Interviewer: The target is acidic leucine-rich nuclear phosphoprotein 32 family member A-like isoform X1, from Paramacrobiotus metropolitanus, or possibly one domain of it: MCSIQQAFSCVLFCYKNNHIFSESEMSAVSRSVMEAAFRNLFGKLSASTPEMVFDGKRVPPAVLPLFVKFQGLEKLSLIDCDLWSLEGLPRLPCLRILMLGDNHIDDLSILPQSCPNLEKLSIVGNKIGLRDELEPLTLLPKLRALDVEGNELCEIRGHDRWLADKFPNVTRFLITAYDVDSEDEESDEDISWFLSGEAMGDSDEDGYNGDDDDSHTDARVPEVITLD

The starting design is an 87-residue minibinder: KTVRERIDEALASDDDDAIEEVFKELDPNGLAAISEEQFVDAIKELRKDRREIGEDDPEGQRRYRGFKNLVLFFMEQARAANEAAAQ

Backbone model:
Amino acid sequence: MCSIQQAFSCVLFCYKNNHIFSESEMSAVSRSVMEAAFRNLFGKLSASTPEMVFDGKRVPPAVLPLFVKFQGLEKLSLIDCDLWSLEGLPRLPCLRILMLGDNHIDDLSILPQSCPNLEKLSIVGNKIGLRDELEPLTLLPKLRALDVEGNELCEIRGHDRWLADKFPNVTRFLITAYDVDSEDEESDEDISWFLSGEAMGDSDEDGYNGDDDDSHTDARVPEVITLD
Amino acid sequence: KTVRERIDEALASDDDDAIEEVFKELDPNGLAAISEEQFVDAIKELRKDRREIGEDDPEGQRRYRGFKNLVLFFMEQARAANEAAAQ
């Protein structure tokens, strides 16, 4: 709270005096302010919050352990968050849907212990280059939808067949369009008007900050669409 | 209408009083994590750089965008908090 204003004052001072500070010093101060901003936000959010979306917001590494407060979290979207590692991601026993698209992640080894009940994972557009890097996902007993498009491993000969063989415990698991479409079949047409949410008038921060004190911050997609 | 649009308008203006109006519009209930004074100071510095940083200064452009995005983050959270409080 007071620490946020002090941290912002430091970043503003560094910005005003950029000729004195190295790029490394500026980056460290900016990261510190983002960490403080997330700590402040997480302090206001209900521990029972079922869904969080931070798409397009830079998420410093020190923020990942802070998710431990949200033991009821069922959906977490961190698309385009400048993530290079999932190190520190805590145990989230209720998490079913994890969207990590458009980051720089190359190590998924923490996911079985952090997200044991995960059902859907998107790692579209990350840095997964080797088949061994998907091995941790075989330890997720409830995983039924996986989107790995846009990773270098997709270019390995026999990728589609290999991926299907690797997840034999998913009776309806189609690494291709069908597994992805199972969610789409349910809501494809409903989603199209969300994508025109600008026409919904300012609904891009539909962020309901929790059900008032007792449950969760957002029943809808809060400000995720406002990035850039 | 969006926070980005309102901040971009403040950055393009020469009117210092308009900066306070944007902050009060985005944070009518005083829920922002940064103060109005900090917001005003930040916008004034961004205005200066917006006019001075050319296309041939990529480091300056990255610094400008990074700081602008930080300000946007705080004000987006402020508006979301105020809208939640109005419900």

Where does it sit?

Designer: On a largely helical, hydrophobic surface that includes target F8, Y15, M34 and L41, alongside charged K16 and K57. Binder helices 3 and 4 make most of the contacts. All structures and outcomes here are computed predictions, untested by experiment.

Interviewer: Each round mutates the best design so far. Does Q38E with E45Q favour binding or disfavour it?

Designer: Disfavours it, by prediction. In helix 3, binder Q38 hydrogen-bonds to target Q5 and S9, while binder E45 lies against target Y15 and K16. The variant has no reliable placement, so its contacts can't explain the loss. Both mutations are dropped.

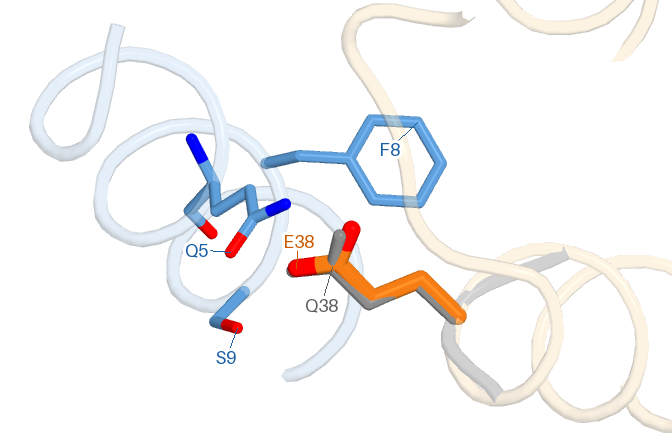
Q38E laid onto the earlier design's pose near target Q5, F8 and S9, with the old side chain gray, the new one orange and target residues blue. These views use one predicted model apiece and draw its polar contacts as dashes; only those that persist from model to model count as bonds in the text.

Interviewer: Up, down, or flat: binding after V3I and R4E?

Designer: Flat, as modelled. Neither helix 1 position keeps contact with the target, before or after. The starting design stays.

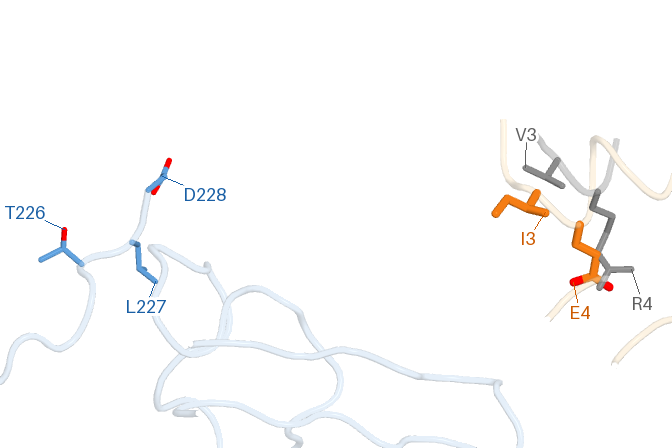
V3I and R4E, with target T226, L227 and D228.

Interviewer: Sort G66M with F67L into one of three predicted bins: stronger binder, weaker binder, or no change.

Designer: A predicted stronger binder, and both carry forward. In helix 4, methionine reaches target E23, M26 and S27, where glycine has no side chain to offer. Leucine keeps phenylalanine's contacts with target F8, L12 and Y15, though not V11. The pose shifts, and binder D41 gains a salt bridge to target K16. Filling empty space plausibly helps, but neither mutation is isolated.

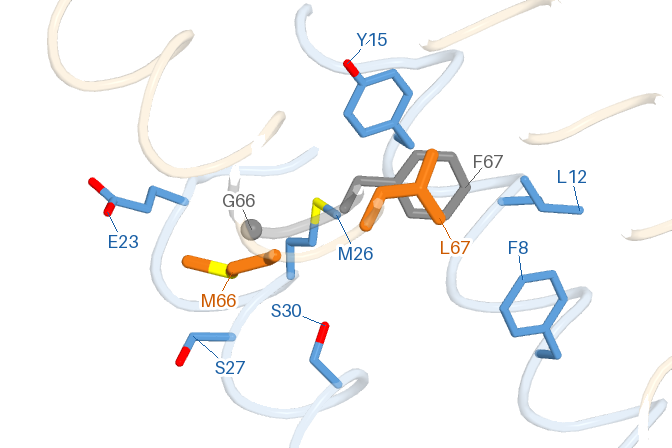
G66M and F67L, with target F8, L12, Y15, E23, M26 and S27.

Interviewer: Might D49Q with M66F be expected to bind more poorly?

Designer: Yes, far poorer binding is expected, so neither stays. Beforehand, binder D49 in helix 3 hydrogen-bonds to target Y15, and binder M66 rests against target M26. Afterwards the pose is uncertain, so contacts can't say whether the lost charge or the added ring is responsible.

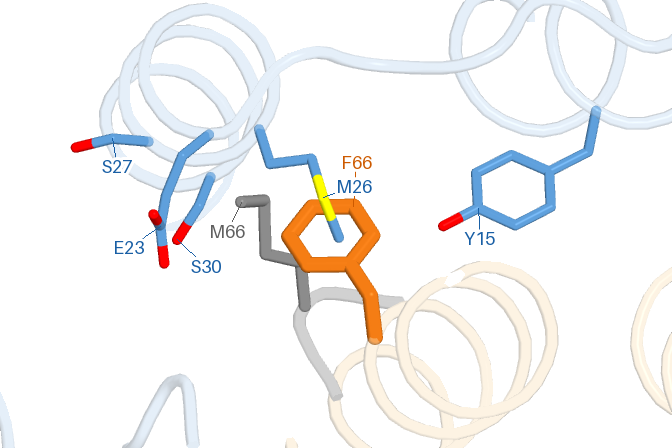
M66F, with target Y15, E23, M26, S27 and S30.

Interviewer: Does A33S with F73E do anything to binding at all?

Designer: Yes, it greatly weakens predicted binding, and the pair is discarded. Binder A33, in a loop, touches target I4, and binder F73, in helix 4, covers target M34, A37, F38 and K57. Both mutations make nonpolar contact points polar, which may be costly, but the variant can't be placed with confidence.

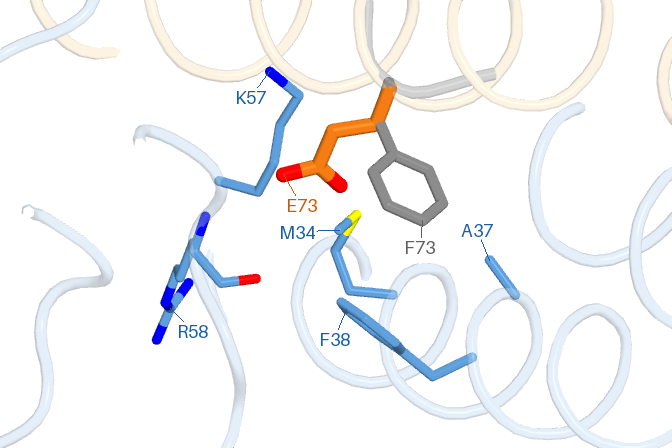
F73E laid onto the earlier design's pose, with target M34, A37, F38, K57 and R58.

Interviewer: Would Q77L with A80I be expected to bind less well than the best design so far?

Designer: No, better binding is predicted, and both are kept. In helix 4, glutamine meets only target L41, whereas leucine adds A37 and F38. Isoleucine reaches target L41, F54 and K57, where alanine has no lasting contact. As the pose shifts, binder L31 also gains a backbone hydrogen bond to target K44. Together, the mutations seem to cover a hydrophobic patch more fully.

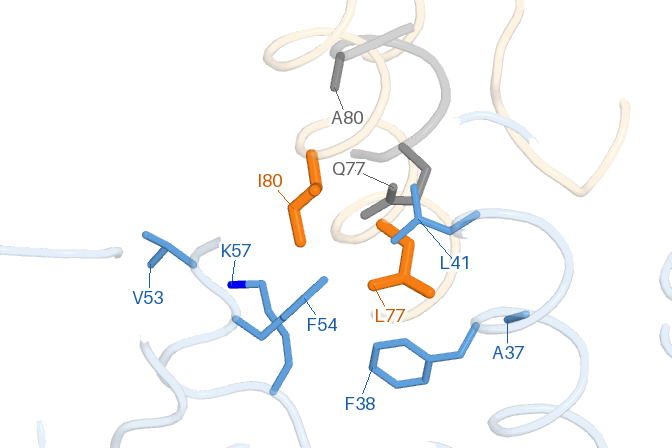
Q77L and A80I, with target A37, F38, L41, F54 and K57.

Interviewer: Does F73E with F74Y favour binding or disfavour it?

Designer: Disfavours it in the prediction, so neither is adopted. Glutamate keeps target M34 and forms a salt bridge with R58, but gives up A37 and F38. Next door, tyrosine retains target F8 and V33 while losing I4 and A37. Its hydroxyl may suit that nonpolar spot poorly, though either mutation could contribute.

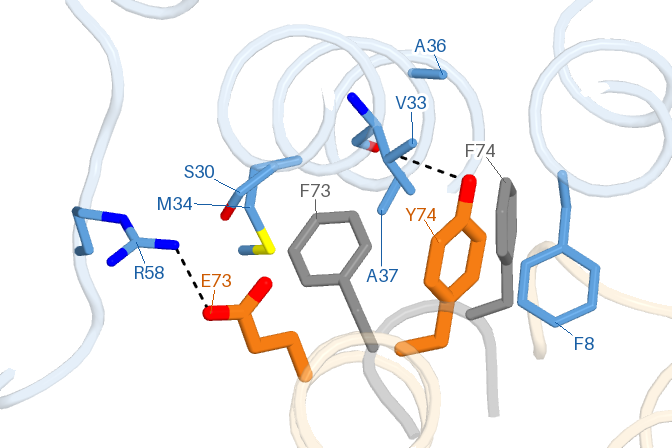
F73E and F74Y, with target F8, V33, M34, A37 and R58.

Interviewer: Up, down, or flat after R63M and M66L?

Designer: Computed binding is flat. In helix 4, methionine trades arginine's hydrogen bonds to target Y15 and N18 for packing against Y15, I20 and F21. Leucine keeps target M26 and adds F21. New nonpolar contact may offset the lost hydrogen bonds. Neither carries forward.

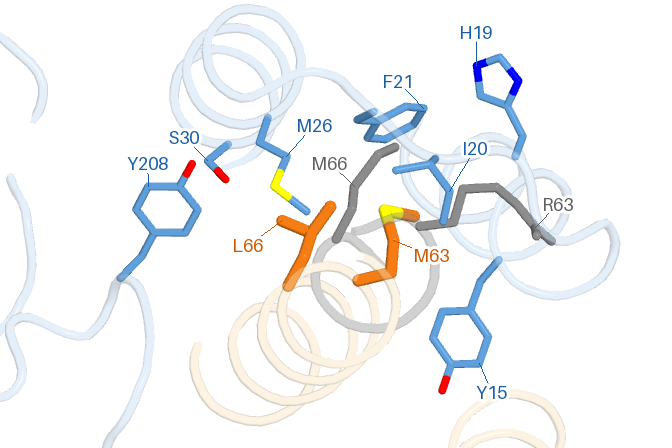
R63M and M66L, with target Y15, I20, F21 and M26.

Interviewer: Which bin for M66F with F73E: stronger, weaker, or no change?

Designer: It is predicted to be stronger, making this the best design so far. Where methionine touches only target M26, phenylalanine also reaches V11, F21 and V29. The pose shifts, and glutamate, though losing target A37 and F38, pairs with both K57 and R58. Each mutation appears earlier in a losing pair, so those partners, or the surrounding design, probably matter.

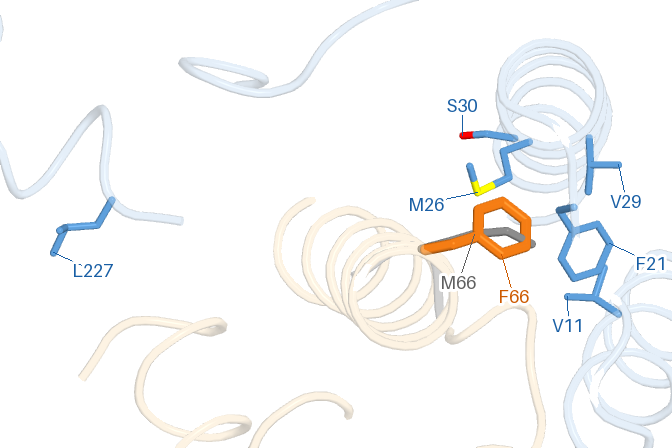
M66F, with target V11, F21, M26 and V29.

Interviewer: Might E45Q with A84Q be expected to bind more poorly?

Designer: No, similar binding is expected, and neither is kept. Binder Q45 holds the same contacts with target Y15 and K16. Binder Q84, in helix 4, keeps target L45 and adds hydrogen bonds to T49 and E51. However, the binder's loop loses contacts with target N40 and K44, perhaps cancelling the gain.

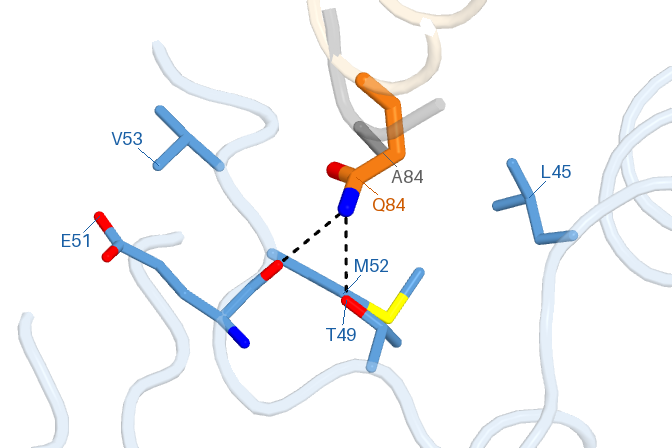
A84Q, with target L45, T49, E51 and M52.

Interviewer: Does G30D with L70V do anything to binding?

Designer: Yes, it sharply weakens modelled binding, so both go. Binder loop position 30 only grazes target K44 either way, and valine, like leucine, meets target F8 from helix 4. But binder L31 loses its hydrogen bond, and binder F66 and L67 lose target V11 and F8, respectively. The loop may need glycine's flexibility, or the shorter, branched valine may support its neighbours less well.

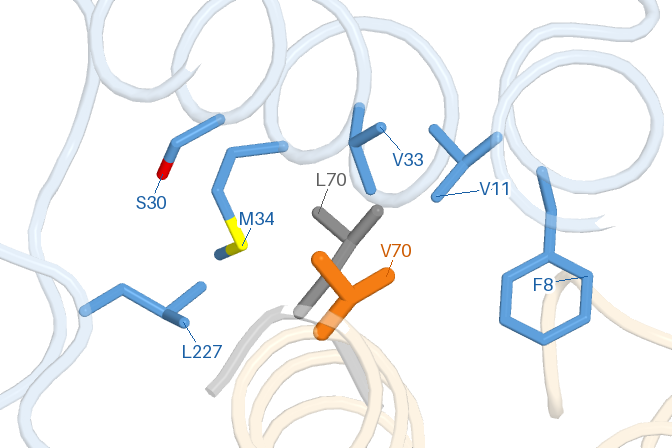
L70V, with target F8, V11, V33 and M34.

Interviewer: Would F66H with E76A be expected to bind less well than the best design so far?

Designer: Yes, much weaker binding is predicted, and the pair is dropped. Histidine hydrogen-bonds to the backbone of target M26 but loses V11, F21 and V29. Binder position 76, in helix 4, touches target K57 with either side chain. The likeliest reading is that a polar ring serves this hydrophobic pocket poorly, although losing glutamate's charge could matter too.

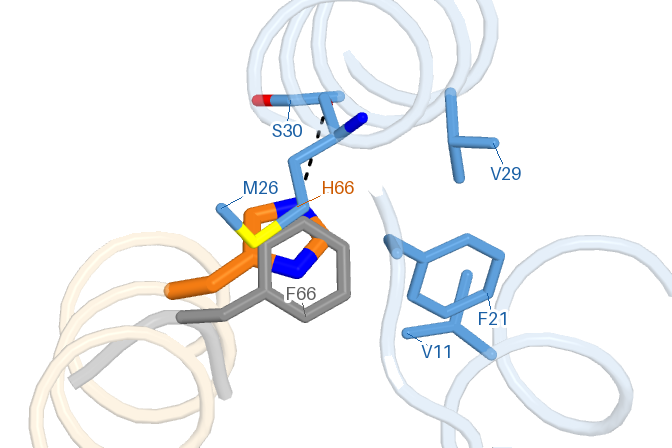
F66H, with target V11, F21, M26 and V29.

Interviewer: Does F66G with I80A favour binding or disfavour it?

Designer: It strongly disfavours predicted binding, and neither stays. Glycine vacates the pocket, just brushing target M26. Alanine keeps target F54 and picks up L227 but loses K57. Some contacts appear elsewhere, apparently too little to replace two bulky hydrophobic side chains.

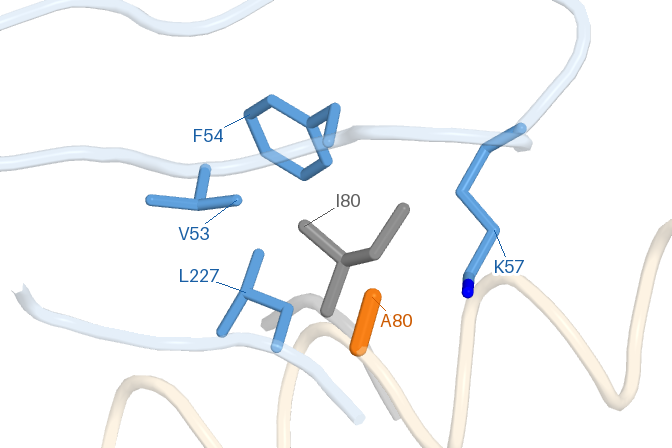
I80A, with target V53, F54, K57 and L227.

Interviewer: Up, down, or flat: binding after V3Y and L31D?

Designer: Far down, by prediction, so both are rejected. Binder position 3 still makes no consistent contact. Aspartate remains against target K44, but the backbone hydrogen bonds to that lysine from binder positions 31 and 32 disappear. Despite the opposite charges, no salt bridge forms there, suggesting that the loop's shape matters more.

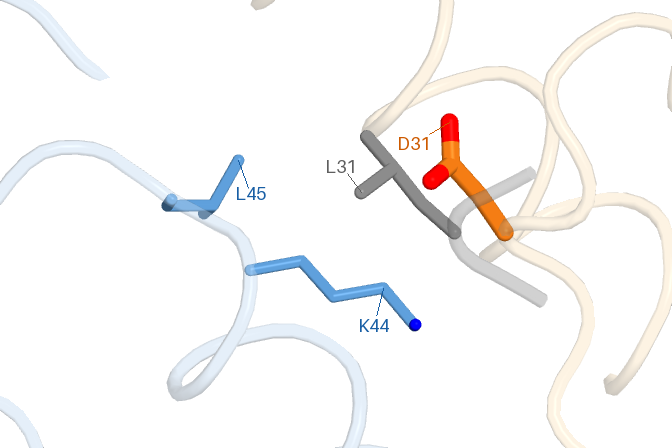
L31D, with target K44 and L45.

Interviewer: Sort D41E with L77Q by its predicted effect: stronger binder, weaker binder, or no change.

Designer: A much weaker binder, as computed, and neither is retained. In helix 3, glutamate preserves aspartate's contact with target L12 and salt bridge to K16. Glutamine keeps target A37 but loses leucine's hold on F38 and L41. That points to lost hydrophobic packing, without proving it.

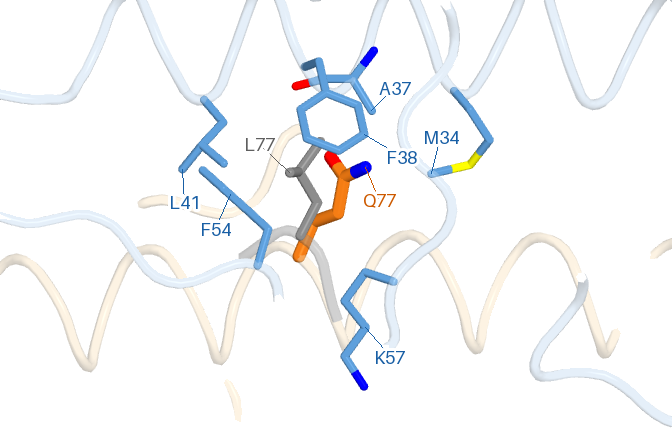
L77Q, with target A37, F38 and L41.

Interviewer: Which design comes out best overall?

Designer: The one carrying G66F, F67L, F73E, Q77L and A80I, predicted to bind far better than the start, with a confidently modelled interface: KTVRERIDEALASDDDDAIEEVFKELDPNGLAAISEEQFVDAIKELRKDRREIGEDDPEGQRRYRFLKNLVLEFMELARIANEAAAQ

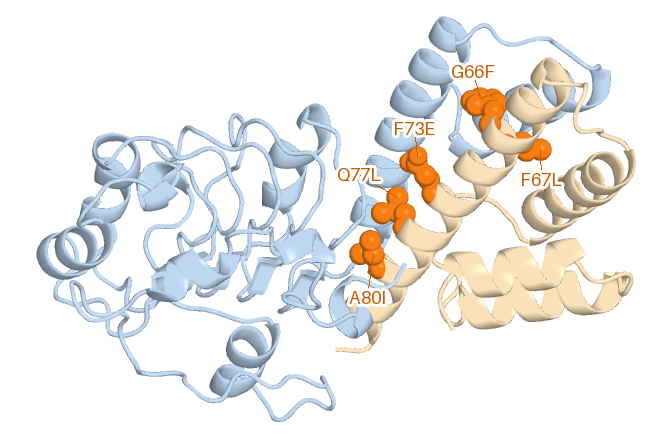
The final complex, with the target pale blue, the binder pale orange and side chains that differ from the start as orange spheres.

Interviewer: So what does this target want from a binder?

Designer: The predictions favour a hydrophobic face on helix 4. That means phenylalanine at binder 66 for the target's V11, F21, M26 and V29 pocket, binder L67, L70 and F74 around target F8, and bulky aliphatic side chains at binder 77 and 80 for target F38, L41 and F54.

Around that face, they favour polar partners: binder Q38 for target Q5 and S9, binder D49 for target Y15, an acid at binder 41 for target K16, and a loop backbone that reaches target K44. Glutamate at binder 73 suits target K57 and R58, but wins only alongside binder F66.

They disfavour shrinking the hydrophobic anchors, putting polar residues at binder 66 or 77, and placing aspartate at binder 30 or 31. Because the mutations come in pairs, each single-position preference remains an inference.